Side-chain recognition in a minibinder against a Streptomyces DUF952 protein

The target is a DUF952 domain-containing protein from Streptomyces.

Target sequence: MLFHVVPLDDWLHAPDRPYAPRALAEEGFIPCTADEELALAVADAHFRDAVGPVMALMIDERRLDARVCWEPAPRIHGRVNRSAVAGMLEVRRDADGRAVEFALWS

Starting binder, a minibinder of 80 residues: MSEERRRKAREVMELAEAIAQQMPGGIELYRYFRHVLRRILEEGETLEYVRRLRERFREMSEEIRENSEEAFDRLEELLQ

Co-folded model of the target and the binder:
Amino acid sequence: MLFHVVPLDDWLHAPDRPYAPRALAEEGFIPCTADEELALAVADAHFRDAVGPVMALMIDERRLDARVCWEPAPRIHGRVNRSAVAGMLEVRRDADGRAVEFALWS
Amino acid sequence: MSEERRRKAREVMELAEAIAQQMPGGIELYRYFRHVLRRILEEGETLEYVRRLRERFREMSEEIRENSEEAFDRLEELLQ
Repeated sequence: MLFHVVPLDDWLHAPDRPYAPRALAEEGFIPCTADEELALAVADAHFRDAVGPVMALMIDERRLDARVCWEPAPRIHGRVNRSAVAGMLEVRRDADGRAVEFALWS
Repeated sequence: MSEERRRKAREVMELAEAIAQQMPGGIELYRYFRHVLRRILEEGETLEYVRRLRERFREMSEEIRENSEEAFDRLEELLQ
């Protein structure tokens, strides 16, 4: 399972197309984490100023069309087909924007 | 919460349900507005929160923007 932190409105941008974040165009890959705790740390470090919901996408590599490189860290080398997302977790942030826990998104 | 506020909250959810039925990916917009409404009602978010979210939607596809406009209008009215 791969985890990718994204503002929900960026995920919604073109829901009929594969997901292609700015990082893909700029860096050639989509940065992910291999575990939930690291994903929460990414949210805490980089998404404190986000105004809308921030999500961790749970991406099933077996459903993913794009190639994944796992070393040194998981990276997706292409767009994410929407069917590869097995679930989402909401990043709960406190009043200071600090990421404190995940909640189920349903 | 006042009866009027509760009525407006129901109107938002009715619009979100209609969005879920009318377009591809509409279920995610339904969940988005449900989340926003929860933040307002349970966590005390203000009109500025909704206006900042609405600004984020300006860069969405036309279909997303068109289907979201009335829901954002109702959310702003809830907070006035």

All structures and effects described here are predictions from a structural model, unverified by measurement.

The thing to know about G25A+S61A is that it is predicted to weaken the interaction with the target greatly. Both mutations fall in binder loops, where Gly25 grazes the target's Pro15 and Ser61 grazes its His13. The mutant has no reliable bound structure, and such light contacts hardly explain why. Glycine may permit a turn that alanine strains, or the serine hydroxyl may support its loop, but the two effects cannot be separated. The starting binder remains the template, the best design so far and the one against which each mutant is judged.

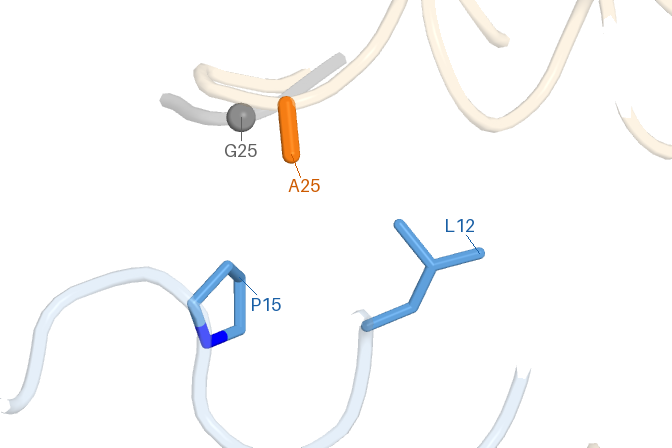
G25A near the target's Leu12 and Pro15, with the old side chain in gray, the new one in orange and target residues in blue. Dashes in these pictures mark polar contacts in a single prediction; only those that persist from model to model count as bonds in the text.

Bearing the M60H substitution, the binder is predicted to bind more strongly. Met60, in a binder loop, lies against the target's Asp9 and Leu12. Histidine keeps the contact with Asp9, adds a hydrogen bond to its backbone and rests against the target's His13. The binder's Phe57 also reaches Asp9, while a salt bridge from the binder's Arg38 to the target's Glu90 is lost. A ring that can both pack and hydrogen-bond seems to suit this partly polar site better than a flexible, nonpolar chain. M60H enters the template.

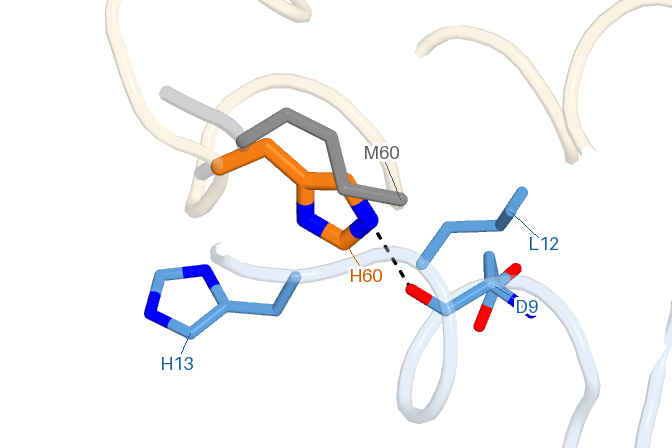
M60H beside the target's Asp9, Leu12 and His13.

The H35F+E63S pair enhances predicted affinity. In the binder's second helix, His35 contacts the target's Pro53 and Trp105, whereas phenylalanine covers Gly52, Pro53 and Glu90. Position 63, in the fourth helix, has no lasting contact with either side chain. Elsewhere the binder's Pro24 gains the target's Pro15, Glu28 gains Leu8 and Tyr32 forms a hydrogen bond to Asp9, although His60 stops packing against Asp9. A nonpolar ring is a plausible match for a glycine-proline surface, but its share of the benefit is not isolated. Both mutations are carried forward.

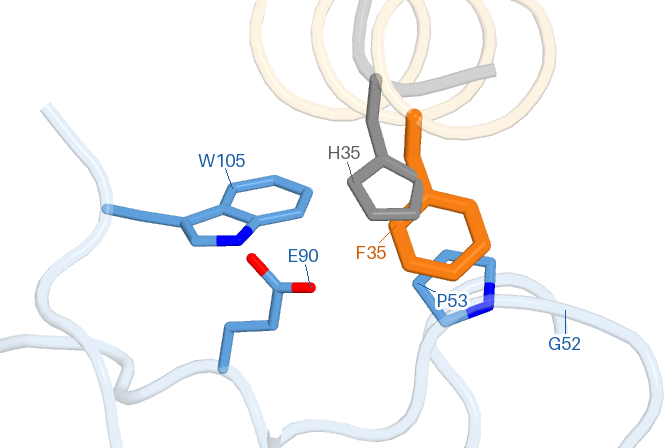
H35F with the target's Gly52, Pro53, Glu90 and Trp105.

E28L is a predicted loss for binding. Glu28, in the binder's second helix, lies across the target's Leu8, Leu12 and Met88, a greasy patch that might appear to invite leucine. Yet leucine keeps only Leu12 and Met88. The binder's Pro24 also leaves the target's Pro15 and Asp16, and the hydrogen bond from Tyr32 to Asp9 disappears. Glutamate may fit because its unbranched stem can pack while its charged tip stays near water. The template keeps Glu28.

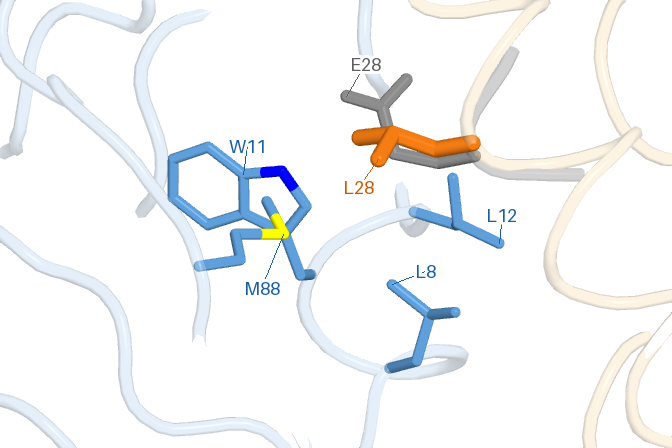
E28L among the target's Leu8, Trp11, Leu12 and Met88.

The computed verdict on E28I+R31T is sharply reduced binding. These second-helix mutations replace Glu28, on the target's leucine and methionine patch, and Arg31, which lies against the target's Trp105. The model finds no convincing placement for the mutant. Both new side chains branch at the beta carbon, which is less favorable in a helix, and threonine lacks arginine's reach toward an aromatic ring. Either change could be responsible, and neither is kept.

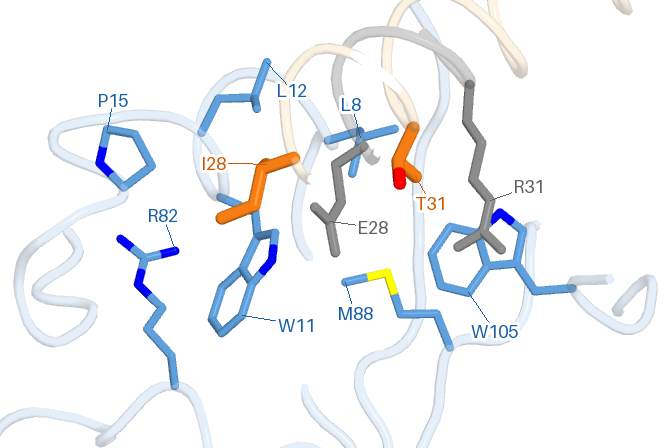
E28I+R31T with nearby target residues, including Leu8, Leu12, Met88 and Trp105.

The predicted affinity of the P24K mutant, set against the template, comes out far behind. Pro24 sits in a binder loop against the target's Pro15 and Asp16. Lysine could in principle pair with that aspartate, but no dependable complex emerges. Proline restricts the backbone and offers a compact surface, and a possible charge pair apparently does not make up for losing these. Pro24 stays.

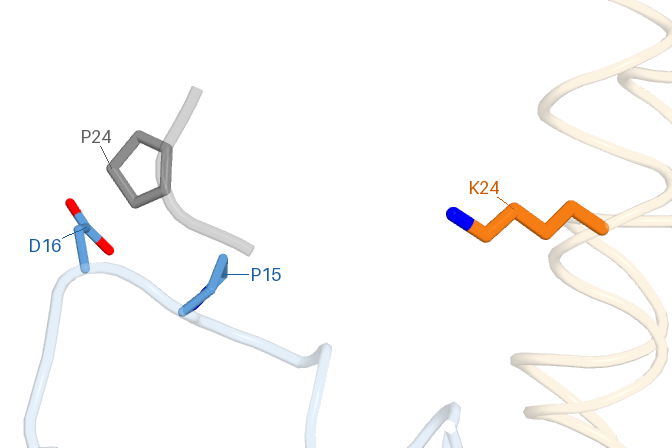
P24K, overlaid on the template's pose, beside the target's Pro15 and Asp16.

The thing to know about E28K is that it greatly weakens the modelled interaction. Lysine retains an unbranched stem like the one that the binder's Glu28 lays on the target's Leu8, Leu12 and Met88, but it is longer and oppositely charged. The mutant cannot be placed with confidence. Together with the leucine result, this suggests that a nonpolar stem is insufficient and that glutamate's size or carboxylate matters too. The template is unchanged.

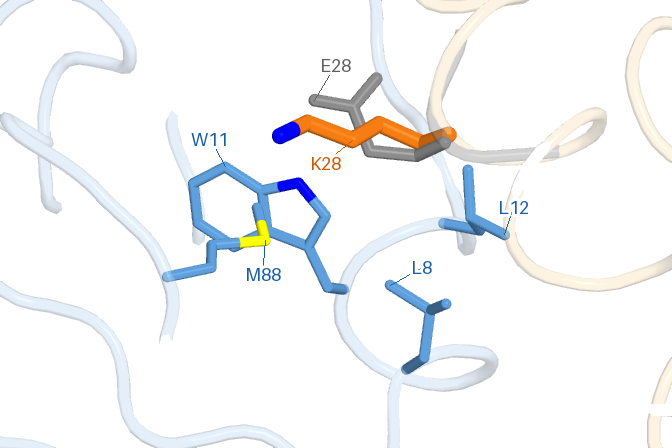
E28K, overlaid on the template's pose, near the target's Leu8, Trp11, Leu12 and Met88.

Bearing L41V+H60L, the binder is expected to bind less strongly. Position 41, in the second helix, makes no persistent target contact as leucine or valine. The binder's His60 hydrogen-bonds to the backbone of the target's Asp9 and contacts Leu12 and His13, whereas leucine only brushes these residues. The binder's Glu28 gains the target's Trp11, but Tyr32 loses Leu12, Phe57 loses Asp9 and Ser61 loses its backbone hydrogen bond with His13. The pattern agrees with a preference for a polar ring at position 60, although L41V may also disturb the fold. Both mutations are dropped.

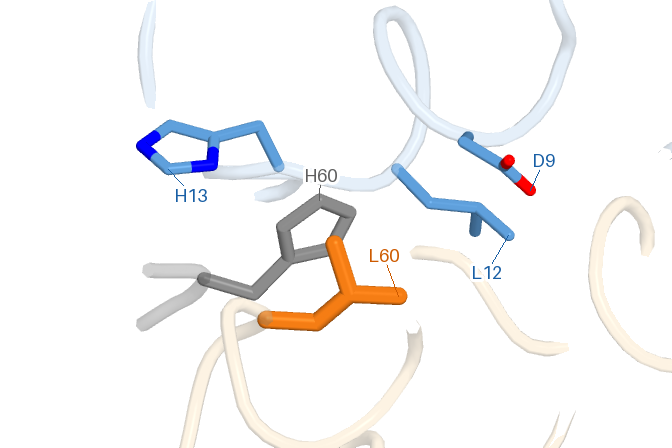
H60L beside the target's Asp9, Leu12 and His13.

The R56M substitution greatly reduces predicted affinity. From the binder's third helix, Arg56 lies against the target's Asp9 and forms salt bridges with both Asp9 and Asp10. Methionine preserves a long, flexible chain without the charge, and the mutant has no well-defined bound position. The likely reason is that the adjacent carboxylates are left without their positive partner. Arg56 is retained.

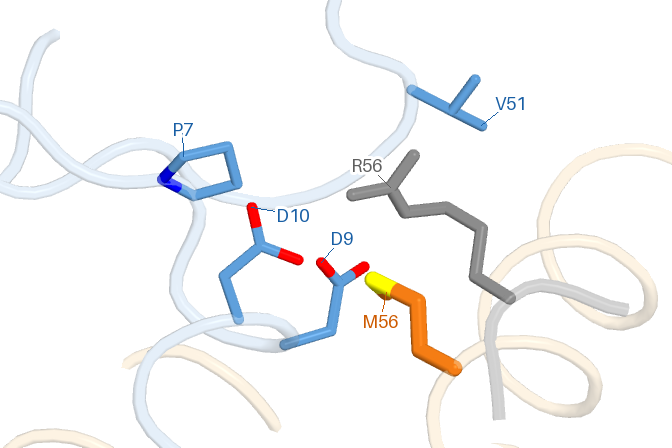
R56M, overlaid on the template's pose, near the target's Pro7, Asp9, Asp10 and Val51.

P24A is a large predicted loss for binding. Alanine puts a small, uncharged side chain where the binder's Pro24 meets the target's Pro15 and Asp16, and again the model cannot settle on a complex. Since alanine and lysine fare alike, the bulk or charge of lysine is unlikely to be the whole explanation. The common factor is removal of the proline ring, which probably shapes the loop. The template keeps its proline.

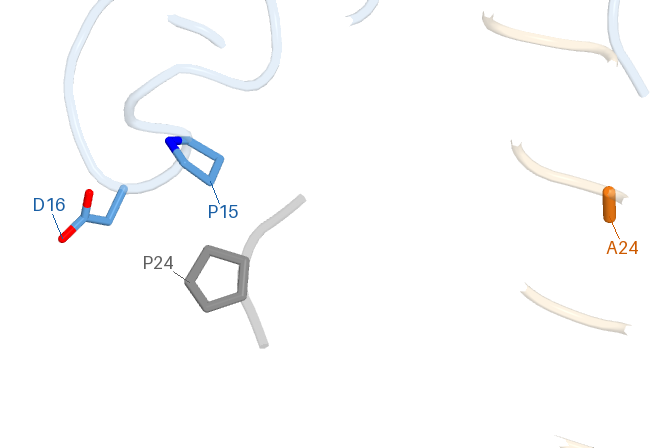
P24A, overlaid on the template's pose, beside the target's Pro15 and Asp16.

The computed verdict on R31L+R56H is much weaker binding. Leucine at binder position 31 still contacts the target's Trp105. Histidine at 56 hydrogen-bonds to the target's Asp9 and touches Val51, but the salt bridges to Asp9 and Asp10 are gone. The binder's Phe57, His60 and Ser61 find new contacts along the target's helix, while Tyr32 loses Asp9 and Tyr49 loses Val51. As with methionine, the missing charge at 56 is a likely cause, though R31L may contribute. Neither mutation is adopted.

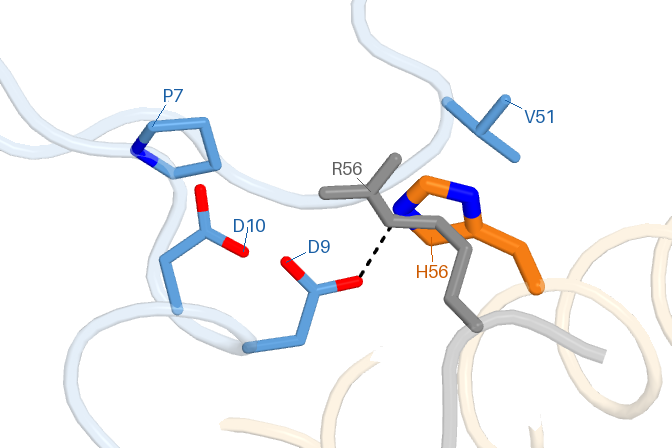
R56H with the target's Pro7, Asp9, Asp10 and Val51.

The modelled affinity of the I64V mutant comes out ahead of the template's. In the binder's fourth helix, isoleucine and the smaller valine both rest on the target's Pro15. No new contact appears, and the binder's Pro24 loses Pro15, Tyr32 loses its hydrogen bond to Asp9 and Phe35 loses Gly52. The contacts therefore do not explain the gain, although a smaller side chain might seat more easily. I64V joins the template.

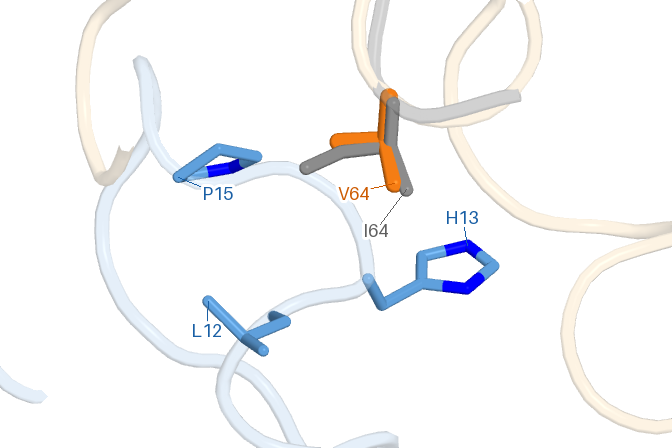
I64V near the target's Leu12, His13 and Pro15.

The thing to know about E59G+A71I is that it is predicted to strengthen the interaction. Binder residue 59, at the end of the third helix, hydrogen-bonds to the target's His13 through its backbone, so glycine keeps the bond that glutamate made. Position 71, in the fourth helix, has no regular target contact before or after. Glycine may ease the turn out of the helix, or isoleucine may improve the binder's internal packing, but the interface contacts give no answer. Both are carried forward.

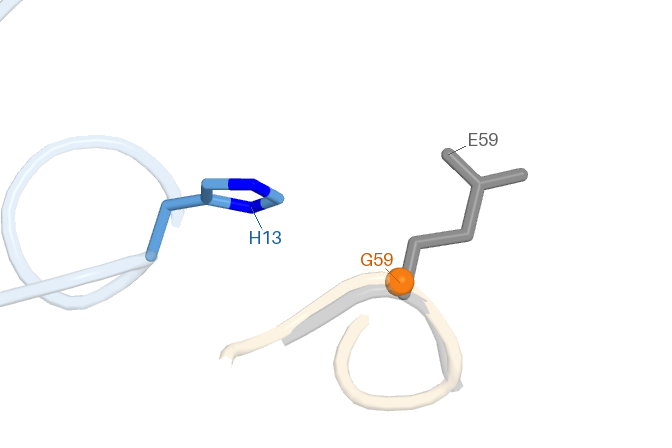
E59G beside the target's His13.

Bearing the F57M substitution, the binder is predicted to bind less strongly. Phe57, in its third helix, presses against the target's Asp9, which methionine only skims. The broad, rigid ring probably fills this space better than a thin, flexible chain and may also brace the neighboring binder residues. Phe57 remains in the template.

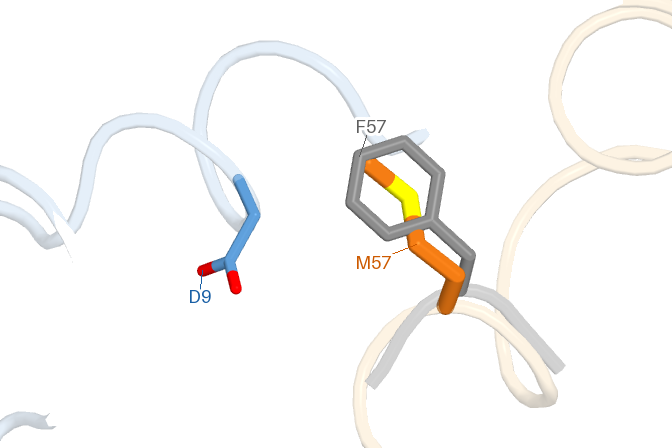
F57M beside the target's Asp9.

The E28M+F35I pair, both in the binder's second helix, greatly reduces predicted affinity. Glu28 contacts the target's Leu12 and Met88 in this template, and methionine keeps only Met88. Isoleucine at 35 retains the target's Pro53 and Glu90 but trades Trp105 for Met55. The binder's Val36 gains Pro53 and His60 regains Asp9, yet Arg34 loses its hydrogen bond to the backbone of Ser106 and Ser61 leaves Ala14. The binder's Arg39 also approaches the target's Arg93, bringing like charges together. These changes suggest a shifted helix, for which neither mutation alone can be blamed. The pair is discarded.

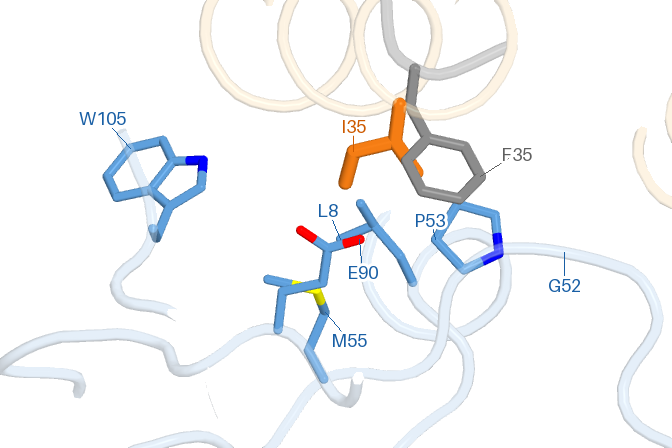
F35I among target residues including Gly52, Pro53, Met55, Glu90 and Trp105.

Y32M is a predicted gain for binding. Tyr32, in the binder's second helix, contacts the target's Leu8, Asp9, Leu12 and Pro53, and methionine keeps all but Leu12. The binder's Phe35 regains the target's Gly52, while Tyr49 and Arg52 form hydrogen bonds to the backbones of the target's Gly52 and Asp49, respectively. The slimmer side chain may let the binder settle closer to that target loop. Y32M is kept.

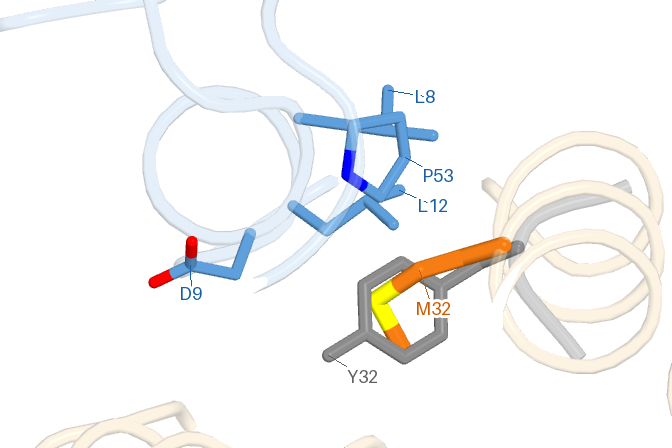
Y32M among the target's Leu8, Asp9, Leu12 and Pro53.

The best design overall is thus Y32M+H35F+E59G+M60H+E63S+I64V+A71I. Its interface is modelled with confidence, and its predicted binding is far better than that of the starting binder.

Final sequence: MSEERRRKAREVMELAEAIAQQMPGGIELYRMFRFVLRRILEEGETLEYVRRLRERFRGHSESVRENSEEIFDRLEELLQ

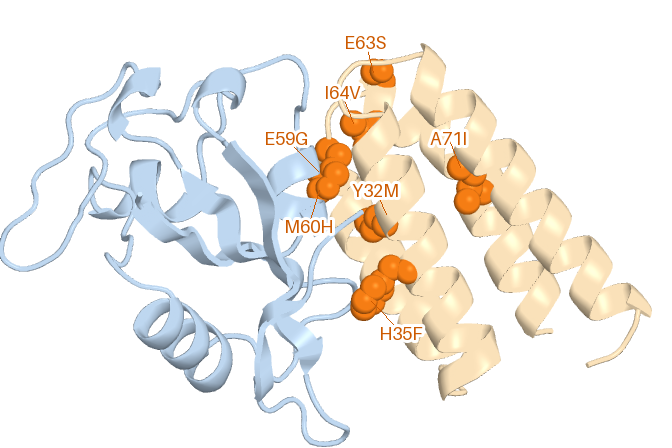
The whole final complex, with the target in pale blue, the binder in pale orange and side chains that differ from the start as orange spheres.

The predictions favor a binder that meets the target's Asp9 and Asp10 with arginine at position 56, supported by an aromatic ring at 57 and a hydrogen-bonding histidine at 60. Binder residues 59 and 61 engage the target's His13 through their backbones, while valine at 64 and proline at 24 cover Pro15 and Asp16. Along the second helix, the preferred residues are glutamate at 28, which lies on the target's Leu12 and Met88 and hydrogen-bonds to Trp105 in the final model, and flexible methionine at 32, against Leu8 and Pro53. Phenylalanine at 35 over the target's Gly52 and Pro53, and arginine at 31 beside Trp105, are also favored, though only on evidence from paired mutations. The binder's Arg34, Tyr49 and Arg52, never varied, supply hydrogen bonds to the target's backbone.

The predictions disfavor removing the charge at 56, replacing Pro24, exchanging the ring at 57 or 60 for a nonpolar chain, and making position 28 hydrophobic or positive. They also counsel caution with the loop residues Gly25 and Ser61, where even a light contact with the target does not mean that substitution is tolerated.